Student: The target is FliS, a flagellar secretion chaperone from Bacillaceae.

Its sequence: MTFLTEEIVQKKTPQQLTALLFEACIGNLEEAVQHIERKQYIKANEKFQRSIDIVERLGAGLNYEAGIIADELDALYNYINNELITANMEKDKQKTLDVLTLIQTLAASWNEALQSQTDKQSQIEKSRTNAYEQHIQYDR

The starting minibinder, 64 residues long: DEIEELQEIIEELLPKVKNPKVRRALKRMAKMLEKREERGDESSIEIVIRLARILIFLIKAFLN

Predicted starting complex, target first:
Amino acid sequence: MTFLTEEIVQKKTPQQLTALLFEACIGNLEEAVQHIERKQYIKANEKFQRSIDIVERLGAGLNYEAGIIADELDALYNYINNELITANMEKDKQKTLDVLTLIQTLAASWNEALQSQTDKQSQIEKSRTNAYEQHIQYDR
Amino acid sequence: DEIEELQEIIEELLPKVKNPKVRRALKRMAKMLEKREERGDESSIEIVIRLARILIFLIKAFLN
């Protein structure tokens, strides 16, 4: 129960939040594809709108937290949203899958880069706590 | 040629990456670049190049 509190989610770094937004976007687009296949176009539209909103939030985060690749990501996000708008209007399953591939490719690399930084940071924290907390249980 | 340069970088990175999800992403990117070069599809080639730059940047960050 405590692992899923709003407070814990709100304390994530912008980079961790970005990873969660990728995951949410991917899930919504996978559902949109399923709804298109089943000709459930009102539900597909809802999933496309949520995906577009998520991508807009990803772009907004760039302007605030942008690093060296911010311009590249901004251009990619704008392209993705334009494609999603068109795919939703045409109920184009293949275009949705193509966009999904772009997002999944980006998310995979982002998650690995984030995990690598988290591991380095955790290793540093472990080293410092080992010097002071050798008698304390750390597996909980 | 930027596409050819990016493909060479991907080939150099691929044996250094052990995570299967990232390896699949690299292979997918190489295929996307190859497909765009063959077709000469001008409207989408810039986006694929931008994605490749982002992916390479992120992978180099965690190989460091």
């Amino acid at each position: 129960m405590t692992f899923l509190t709003e407070e814990i989610v709100q304390k994530k770094t912008p980079q961790q939040l970005t990873a969660l937004l990728f995951e949410a976007c991917i899930g919504n687009l996978e559902e949109a594809v399923q709804h298109i296949e089943r000709k459930q176009y009102i539900k597909a539209n809802e999933k496309f709108q949520r995906s577009i909103d998520i991508v807009e939030r990803l772009g907004a985060g760039l302007n605030y937290e942008a690093g060296i690749i911010a311009d590249e990501l901004d251009a990619l996000y704008n392209y993705i949203n334009n494609e999603l708008i068109t795919a939703n209007m045409e109920k184009d399953k293949q275009k949705t899958l193509d966009v999904l591939t772009l997002i999944q490719t980006l998310a995979a690399s982002w998650n690995e880069a984030l995990q690598s930084q988290t591991d380095k940071q955790s290793q540093i924290e472990k080293s410092r706590t080992n010097a002071y907390e050798q008698h304390i249980q750390y597996d909980r | 040629d930027e596409i050819e340069e990016l493909q060479e970088i991907i080939e150099e990175l691929l044996p250094k990456v052990k995570n299967p999800k990232v390896r699949r992403a690299l292979k997918r990117m190489a295929k996307m670049l190859e497909k765009r070069e063959e077709r000469g599809d001008e409207s989408s080639i810039e986006i694929v190049i931008r994605l490749a730059r982002i992916l390479i940047f992120l992978i180099k960050a965690f190989l460091n």

Where does the binder sit?

Tutor: On a helical surface where the target's hydrophobic Ile69, Leu73, Leu76, Leu102 and Trp110 lie alongside the polar Thr105 and Ser109 and the acidic Glu72 and Glu112. The binder meets it mainly with helix 3, helped by helix 2. All structures here are predicted, and every verdict on binding is computed from their interfaces rather than measured.

Student: What does L55Y do? The binder's Leu55, in helix 3, rests against the target's Thr105.

Tutor: This substitution is expected to reduce affinity. The variant has no reliably predicted placement, so its contacts are unknown, but a large aromatic ring may not fit beside Thr105.

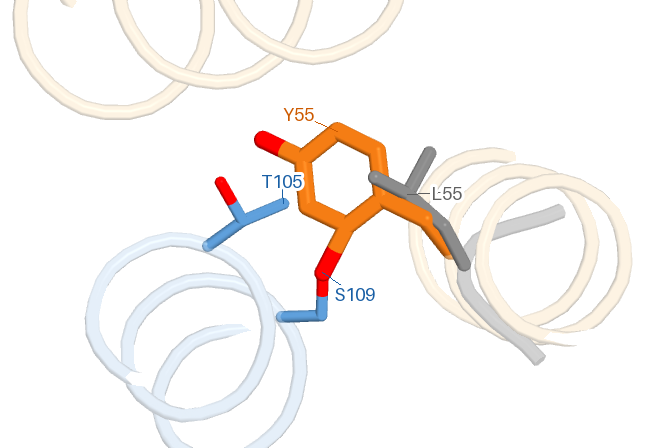
L55Y near the target's Thr105 and Ser109, with the old side chain gray, the new one orange and target residues blue. Throughout, dashed lines are the polar contacts of just the one model drawn; the description keeps to bonds found in a majority of the models.

Student: And R50T? Arg50, also in helix 3, touches the target's Ala75 and forms a salt bridge with Glu72.

Tutor: Reduced affinity is expected, and the binder's position becomes uncertain. Threonine is short and uncharged, so it probably cannot replace arginine as a partner for Glu72.

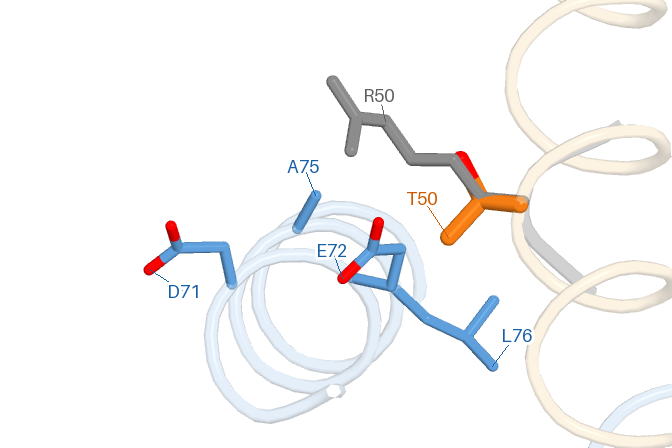
R50T with the target's Asp71, Glu72, Ala75 and Leu76.

Student: What about V22A, L51V and F62S together? Val22 in helix 2 touches the target's Glu112. In helix 3, Leu51 meets the target's Leu102 and Thr105, and Phe62 covers Glu112, Ala113 and Ser116.

Tutor: Affinity is expected to stay about the same, so the parent sequence, the best so far, is unchanged. Ala22 and Ser62 both touch Glu112, and Val51 meets the target's Leu76 and Leu102. The binder's Ile54 gains the target's Leu106 and Leu55 gains Ser109, while Arg28 loses its packing against Thr101. Gains may offset losses, though the individual effects cannot be separated.

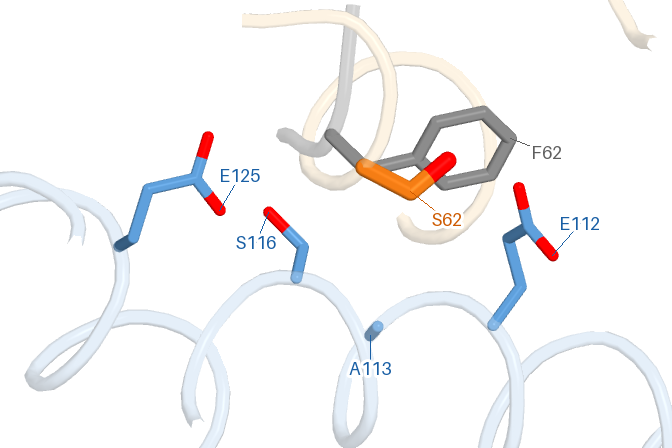
F62S with the target's Glu112, Ala113 and Ser116.

Student: How does R50W fare, replacing the arginine beside the target's Glu72 and Ala75?

Tutor: It is expected to reduce affinity. No dependable arrangement of the complex emerges. Since both threonine and tryptophan fall short, the missing ingredient is plausibly a well-placed polar partner for Glu72, which bulk cannot supply.

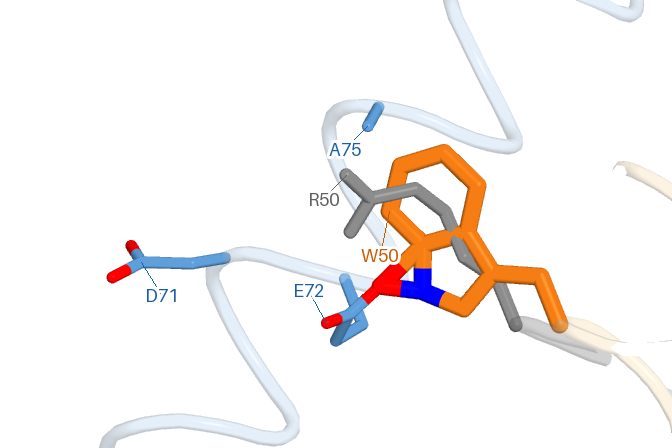
R50W with the target's Asp71, Glu72 and Ala75.

Student: Ile54 in helix 3 nestles among the target's Ile69, Glu72, Leu73 and Leu76. What happens with I54A?

Tutor: The expected result is reduced affinity, and the binder cannot be placed with confidence. Alanine's lone methyl group would likely leave this largely hydrophobic patch unfilled.

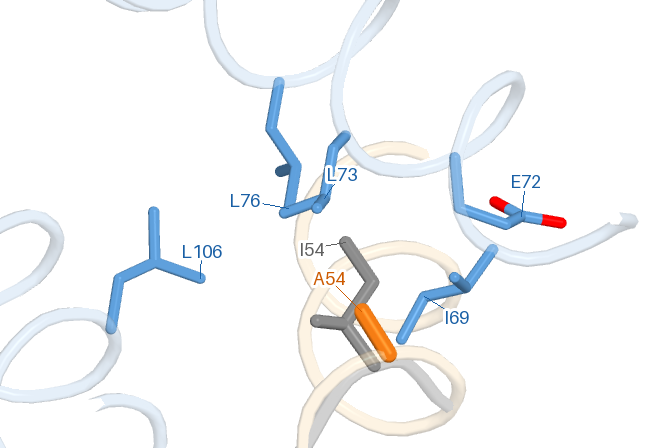
I54A with the target's Ile69, Glu72, Leu73, Leu76 and Leu106.

Student: And A61V? Ala61, near the end of helix 3, only grazes the target's Lys120.

Tutor: Little change in affinity is expected, and the substitution is not kept. Val61 reaches the target's Gln117, while the binder's Leu51 loses Leu102, so the variant may simply trade one contact for another.

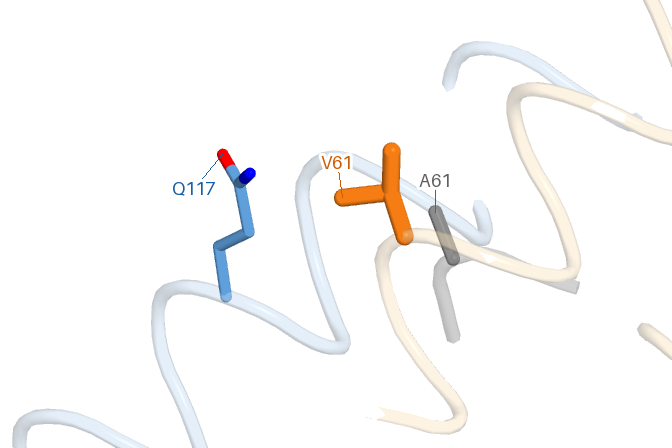
A61V with the target's Gln117.

Student: What of S44I, R50F and R53E together in helix 3? Ser44 has no consistent target contact, while both arginines form salt bridges with the target's Glu72.

Tutor: The combination is expected to reduce affinity. Its geometry is unresolved, but neither salt bridge can survive, and Glu53 may repel Glu72. No single substitution can be assigned the blame.

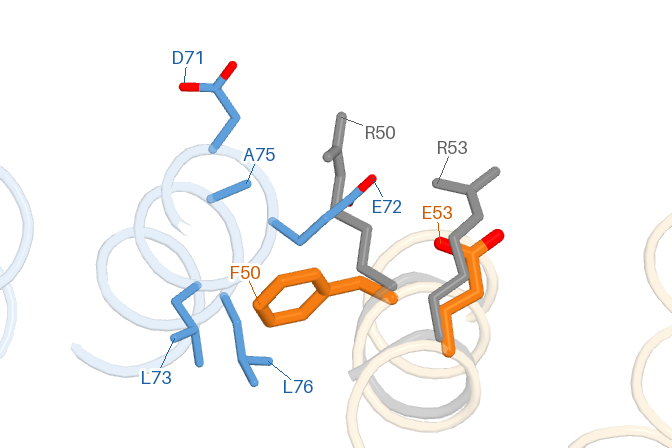
R50F and R53E laid onto the parent's pose, near the target's Asp71, Glu72 and Ala75.

Student: What does F62I do where the binder's Phe62 covers the target's Glu112, Ala113 and Ser116?

Tutor: It is expected to enhance affinity, and this variant becomes the parent sequence. Ile62 keeps Glu112 and Ala113 but gives up Ser116. A compact hydrophobic group may sit more comfortably here, though the contacts alone do not explain the gain.

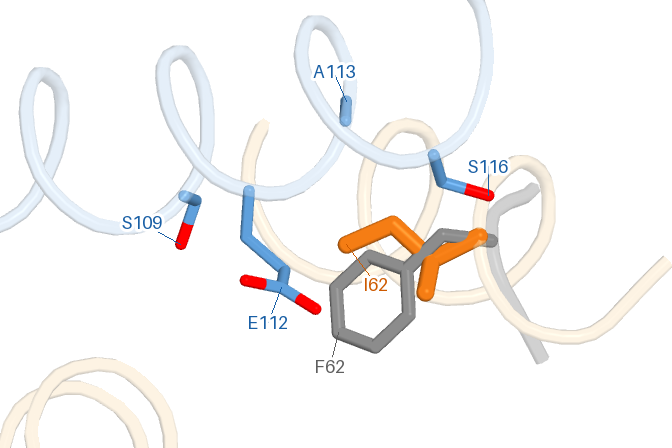
F62I with the target's Ser109, Glu112, Ala113 and Ser116.

Student: And L55G, at the leucine resting on the target's Thr105?

Tutor: That is expected to reduce affinity sharply. The prediction settles on no clear binding position. Glycine removes the side chain and tends to destabilize helices, so both the packing and helix 3 itself may suffer.

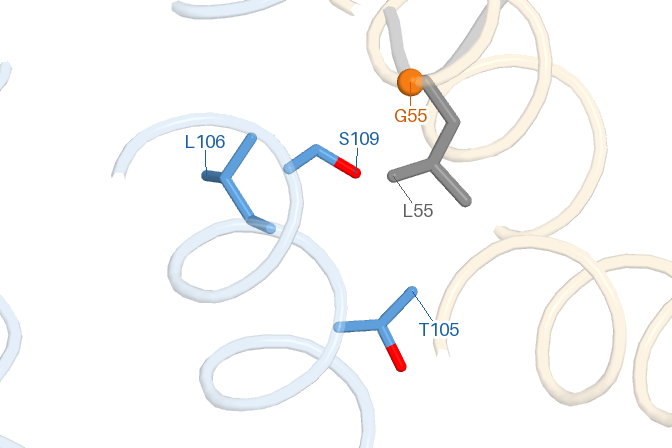
L55G with the target's Thr105, Leu106 and Ser109.

Student: Ala25 in helix 2 also touches the target's Thr105. How does A25M fare?

Tutor: Reduced affinity is expected. Met25 reaches the target's Ala108, Ser109 and Glu112, but the binder's Leu51 loses Leu102 and Thr105, and Arg28 loses its packing against Thr101. The long side chain may make its own contacts at the expense of its neighbors' fit.

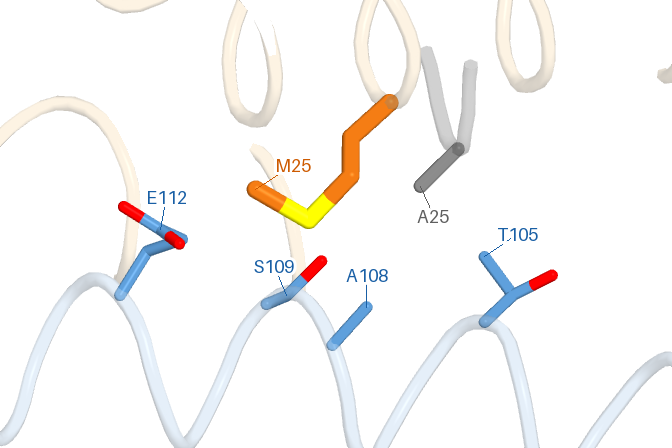
A25M with the target's Thr105, Ala108, Ser109 and Glu112.

Student: What about F57H? Phe57 in helix 3 lies against the target's Ile69 and, in this parent, Arg128.

Tutor: This variant is expected to have reduced affinity. His57 retains Ile69 but not Arg128. Its smaller, more polar ring is probably a poorer cover for the hydrophobic Ile69.

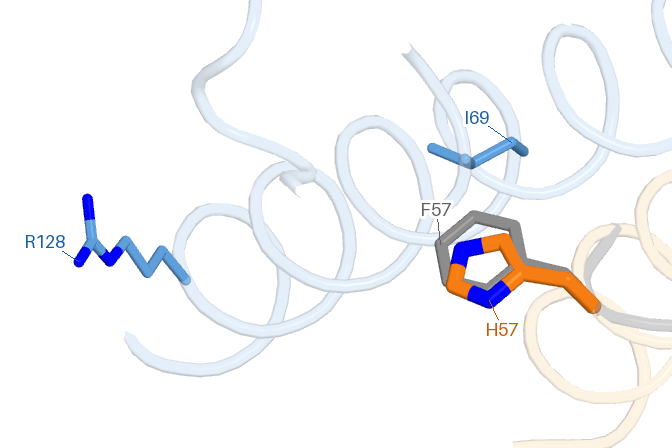
F57H with the target's Ile69 and Arg128.

Student: And L55V, again at the leucine beside the target's Thr105?

Tutor: Enhanced affinity is expected, so Val55 joins Ile62 in the parent sequence. Its contact shifts from Thr105 to the target's Ser109. Taken with tyrosine and glycine, this suggests a tight space that suits a modest hydrophobic side chain.

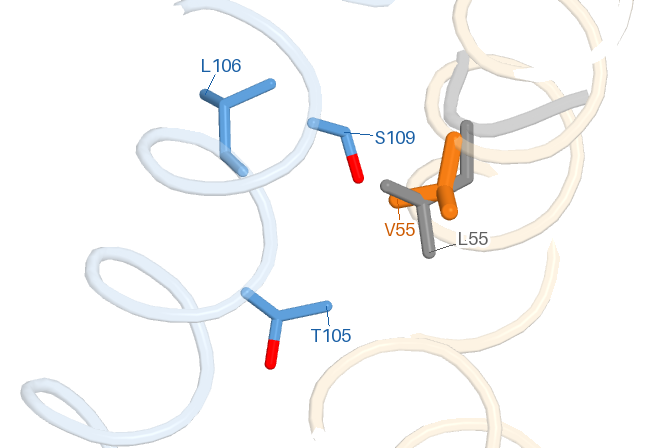
L55V with the target's Thr105, Leu106 and Ser109.

Student: Arg28 in helix 2 now just brushes the target's Thr101, Gln104 and Thr105. What does R28F do?

Tutor: It is expected to reduce affinity. Phe28 leans on Thr101 and the binder's Ile62 gains Ser116, but Leu51 loses the target's Leu106. A nonpolar ring cannot offer these threonines and glutamine the hydrogen bonds that arginine can, which may explain the result.

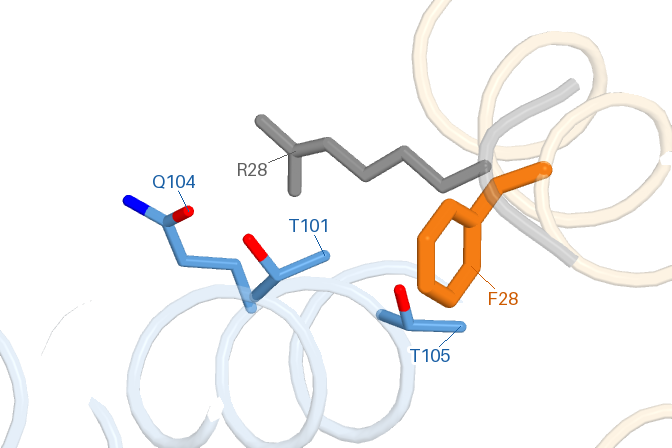
R28F with the target's Thr101, Gln104 and Thr105.

Student: How about I62Q, where the binder's isoleucine meets the target's Glu112 and Ala113?

Tutor: The expectation is reduced affinity. Gln62 touches Glu112 and Ser116, with a hydrogen bond to the former and a backbone hydrogen bond to the latter. However, Ala113 is lost, and the binder's Ile54 leaves the target's Ile69. Hydrogen bonds compete with water and may not repay the lost hydrophobic packing.

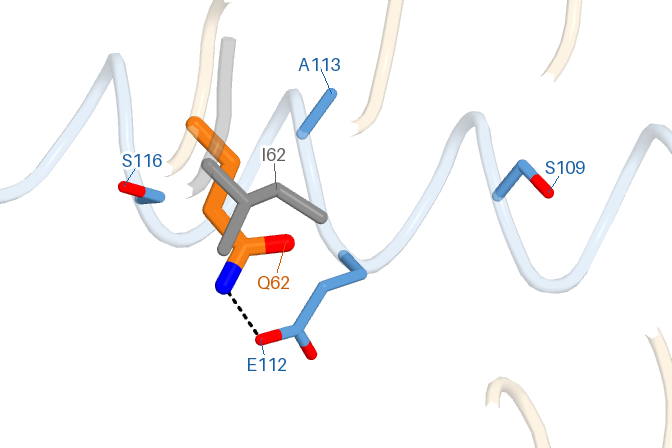
I62Q with the target's Ser109, Glu112, Ala113 and Ser116.

Student: What happens with A25I, S43D and R50H together? Ala25 now lightly touches the target's Thr105, Ala108 and Ser109. Ser43 in helix 3 has no regular partner, and Arg50 meets the target's Ala75 and pairs with Glu72.

Tutor: Together they are expected to enhance affinity greatly, and all three enter the parent sequence. Ile25 settles against Ala108 and Ser109, Asp43 skims the target's Tyr79, and His50 touches Ala75 and hydrogen-bonds to Glu72. The binder's Lys21, Arg28 and Arg53 gain packing against Glu112, Thr105 and Glu72 respectively, while its Asn19 loses Glu112 and Val55 loses Ser109. Isoleucine may fill space without methionine's disruptive reach, and histidine preserves a polar partner for Glu72, but no variant isolates any of the three.

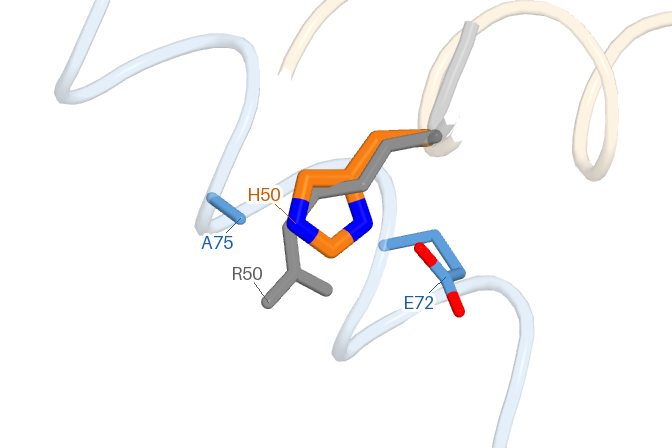
R50H with the target's Glu72 and Ala75.

Student: And R28K? The binder's Arg28 now rests on the target's Thr105 and hydrogen-bonds to it.

Tutor: Affinity is expected to be essentially unchanged, so the parent sequence keeps arginine. Lys28 retains the hydrogen bond without the packing, suggesting that a long hydrogen-bond donor is what matters here.

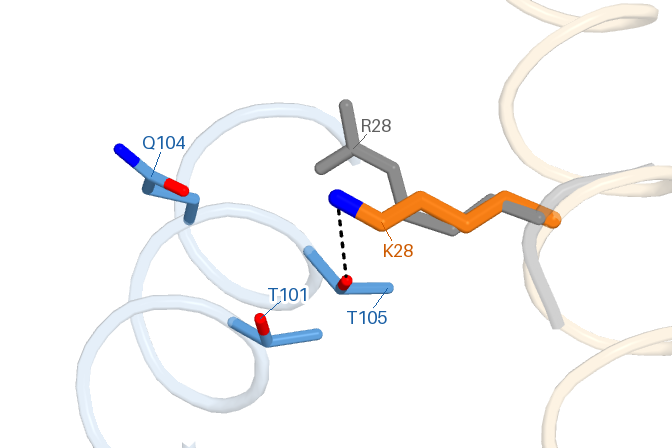
R28K with the target's Thr101, Gln104 and Thr105.

Student: Which design comes out best overall?

Tutor: The one carrying A25I, S43D, R50H, L55V and F62I. Its interface is confidently predicted, and its affinity is expected to be greatly enhanced over the start.

Its sequence: DEIEELQEIIEELLPKVKNPKVRRILKRMAKMLEKREERGDEDSIEIVIHLARIVIFLIKAILN

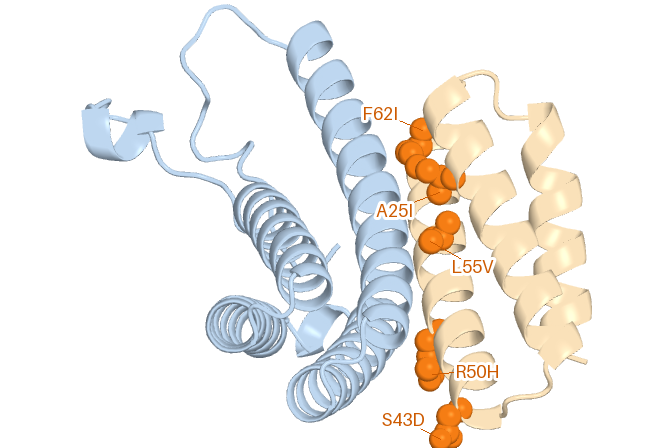
The final complex, with the target pale blue, the binder pale orange and side chains that differ from the start as orange spheres.

Student: So what does this target want from a binder?

Tutor: The predictions favor a hydrophobic face on helix 3. The binder's Ile54 and Phe57 cover the target's Ile69 region, Ile47 meets Leu76 and Tyr79, Leu51 meets Leu102 and Leu106, and Leu58 lies against Trp110. Branched aliphatic side chains do well: valine at 55, isoleucine at 62 and, as part of a combination, isoleucine at 25.

Around that face, they favor polar partners: His50 and Arg53 for the target's Glu72, and arginine or lysine at 28 for its Thr105.

They argue against alanine at 54, glycine or tyrosine at 55, histidine at 57, glutamine at 62, methionine at 25 and phenylalanine at 28. At 50, they disfavor threonine and tryptophan, which probably leave the target's Glu72 short of a partner.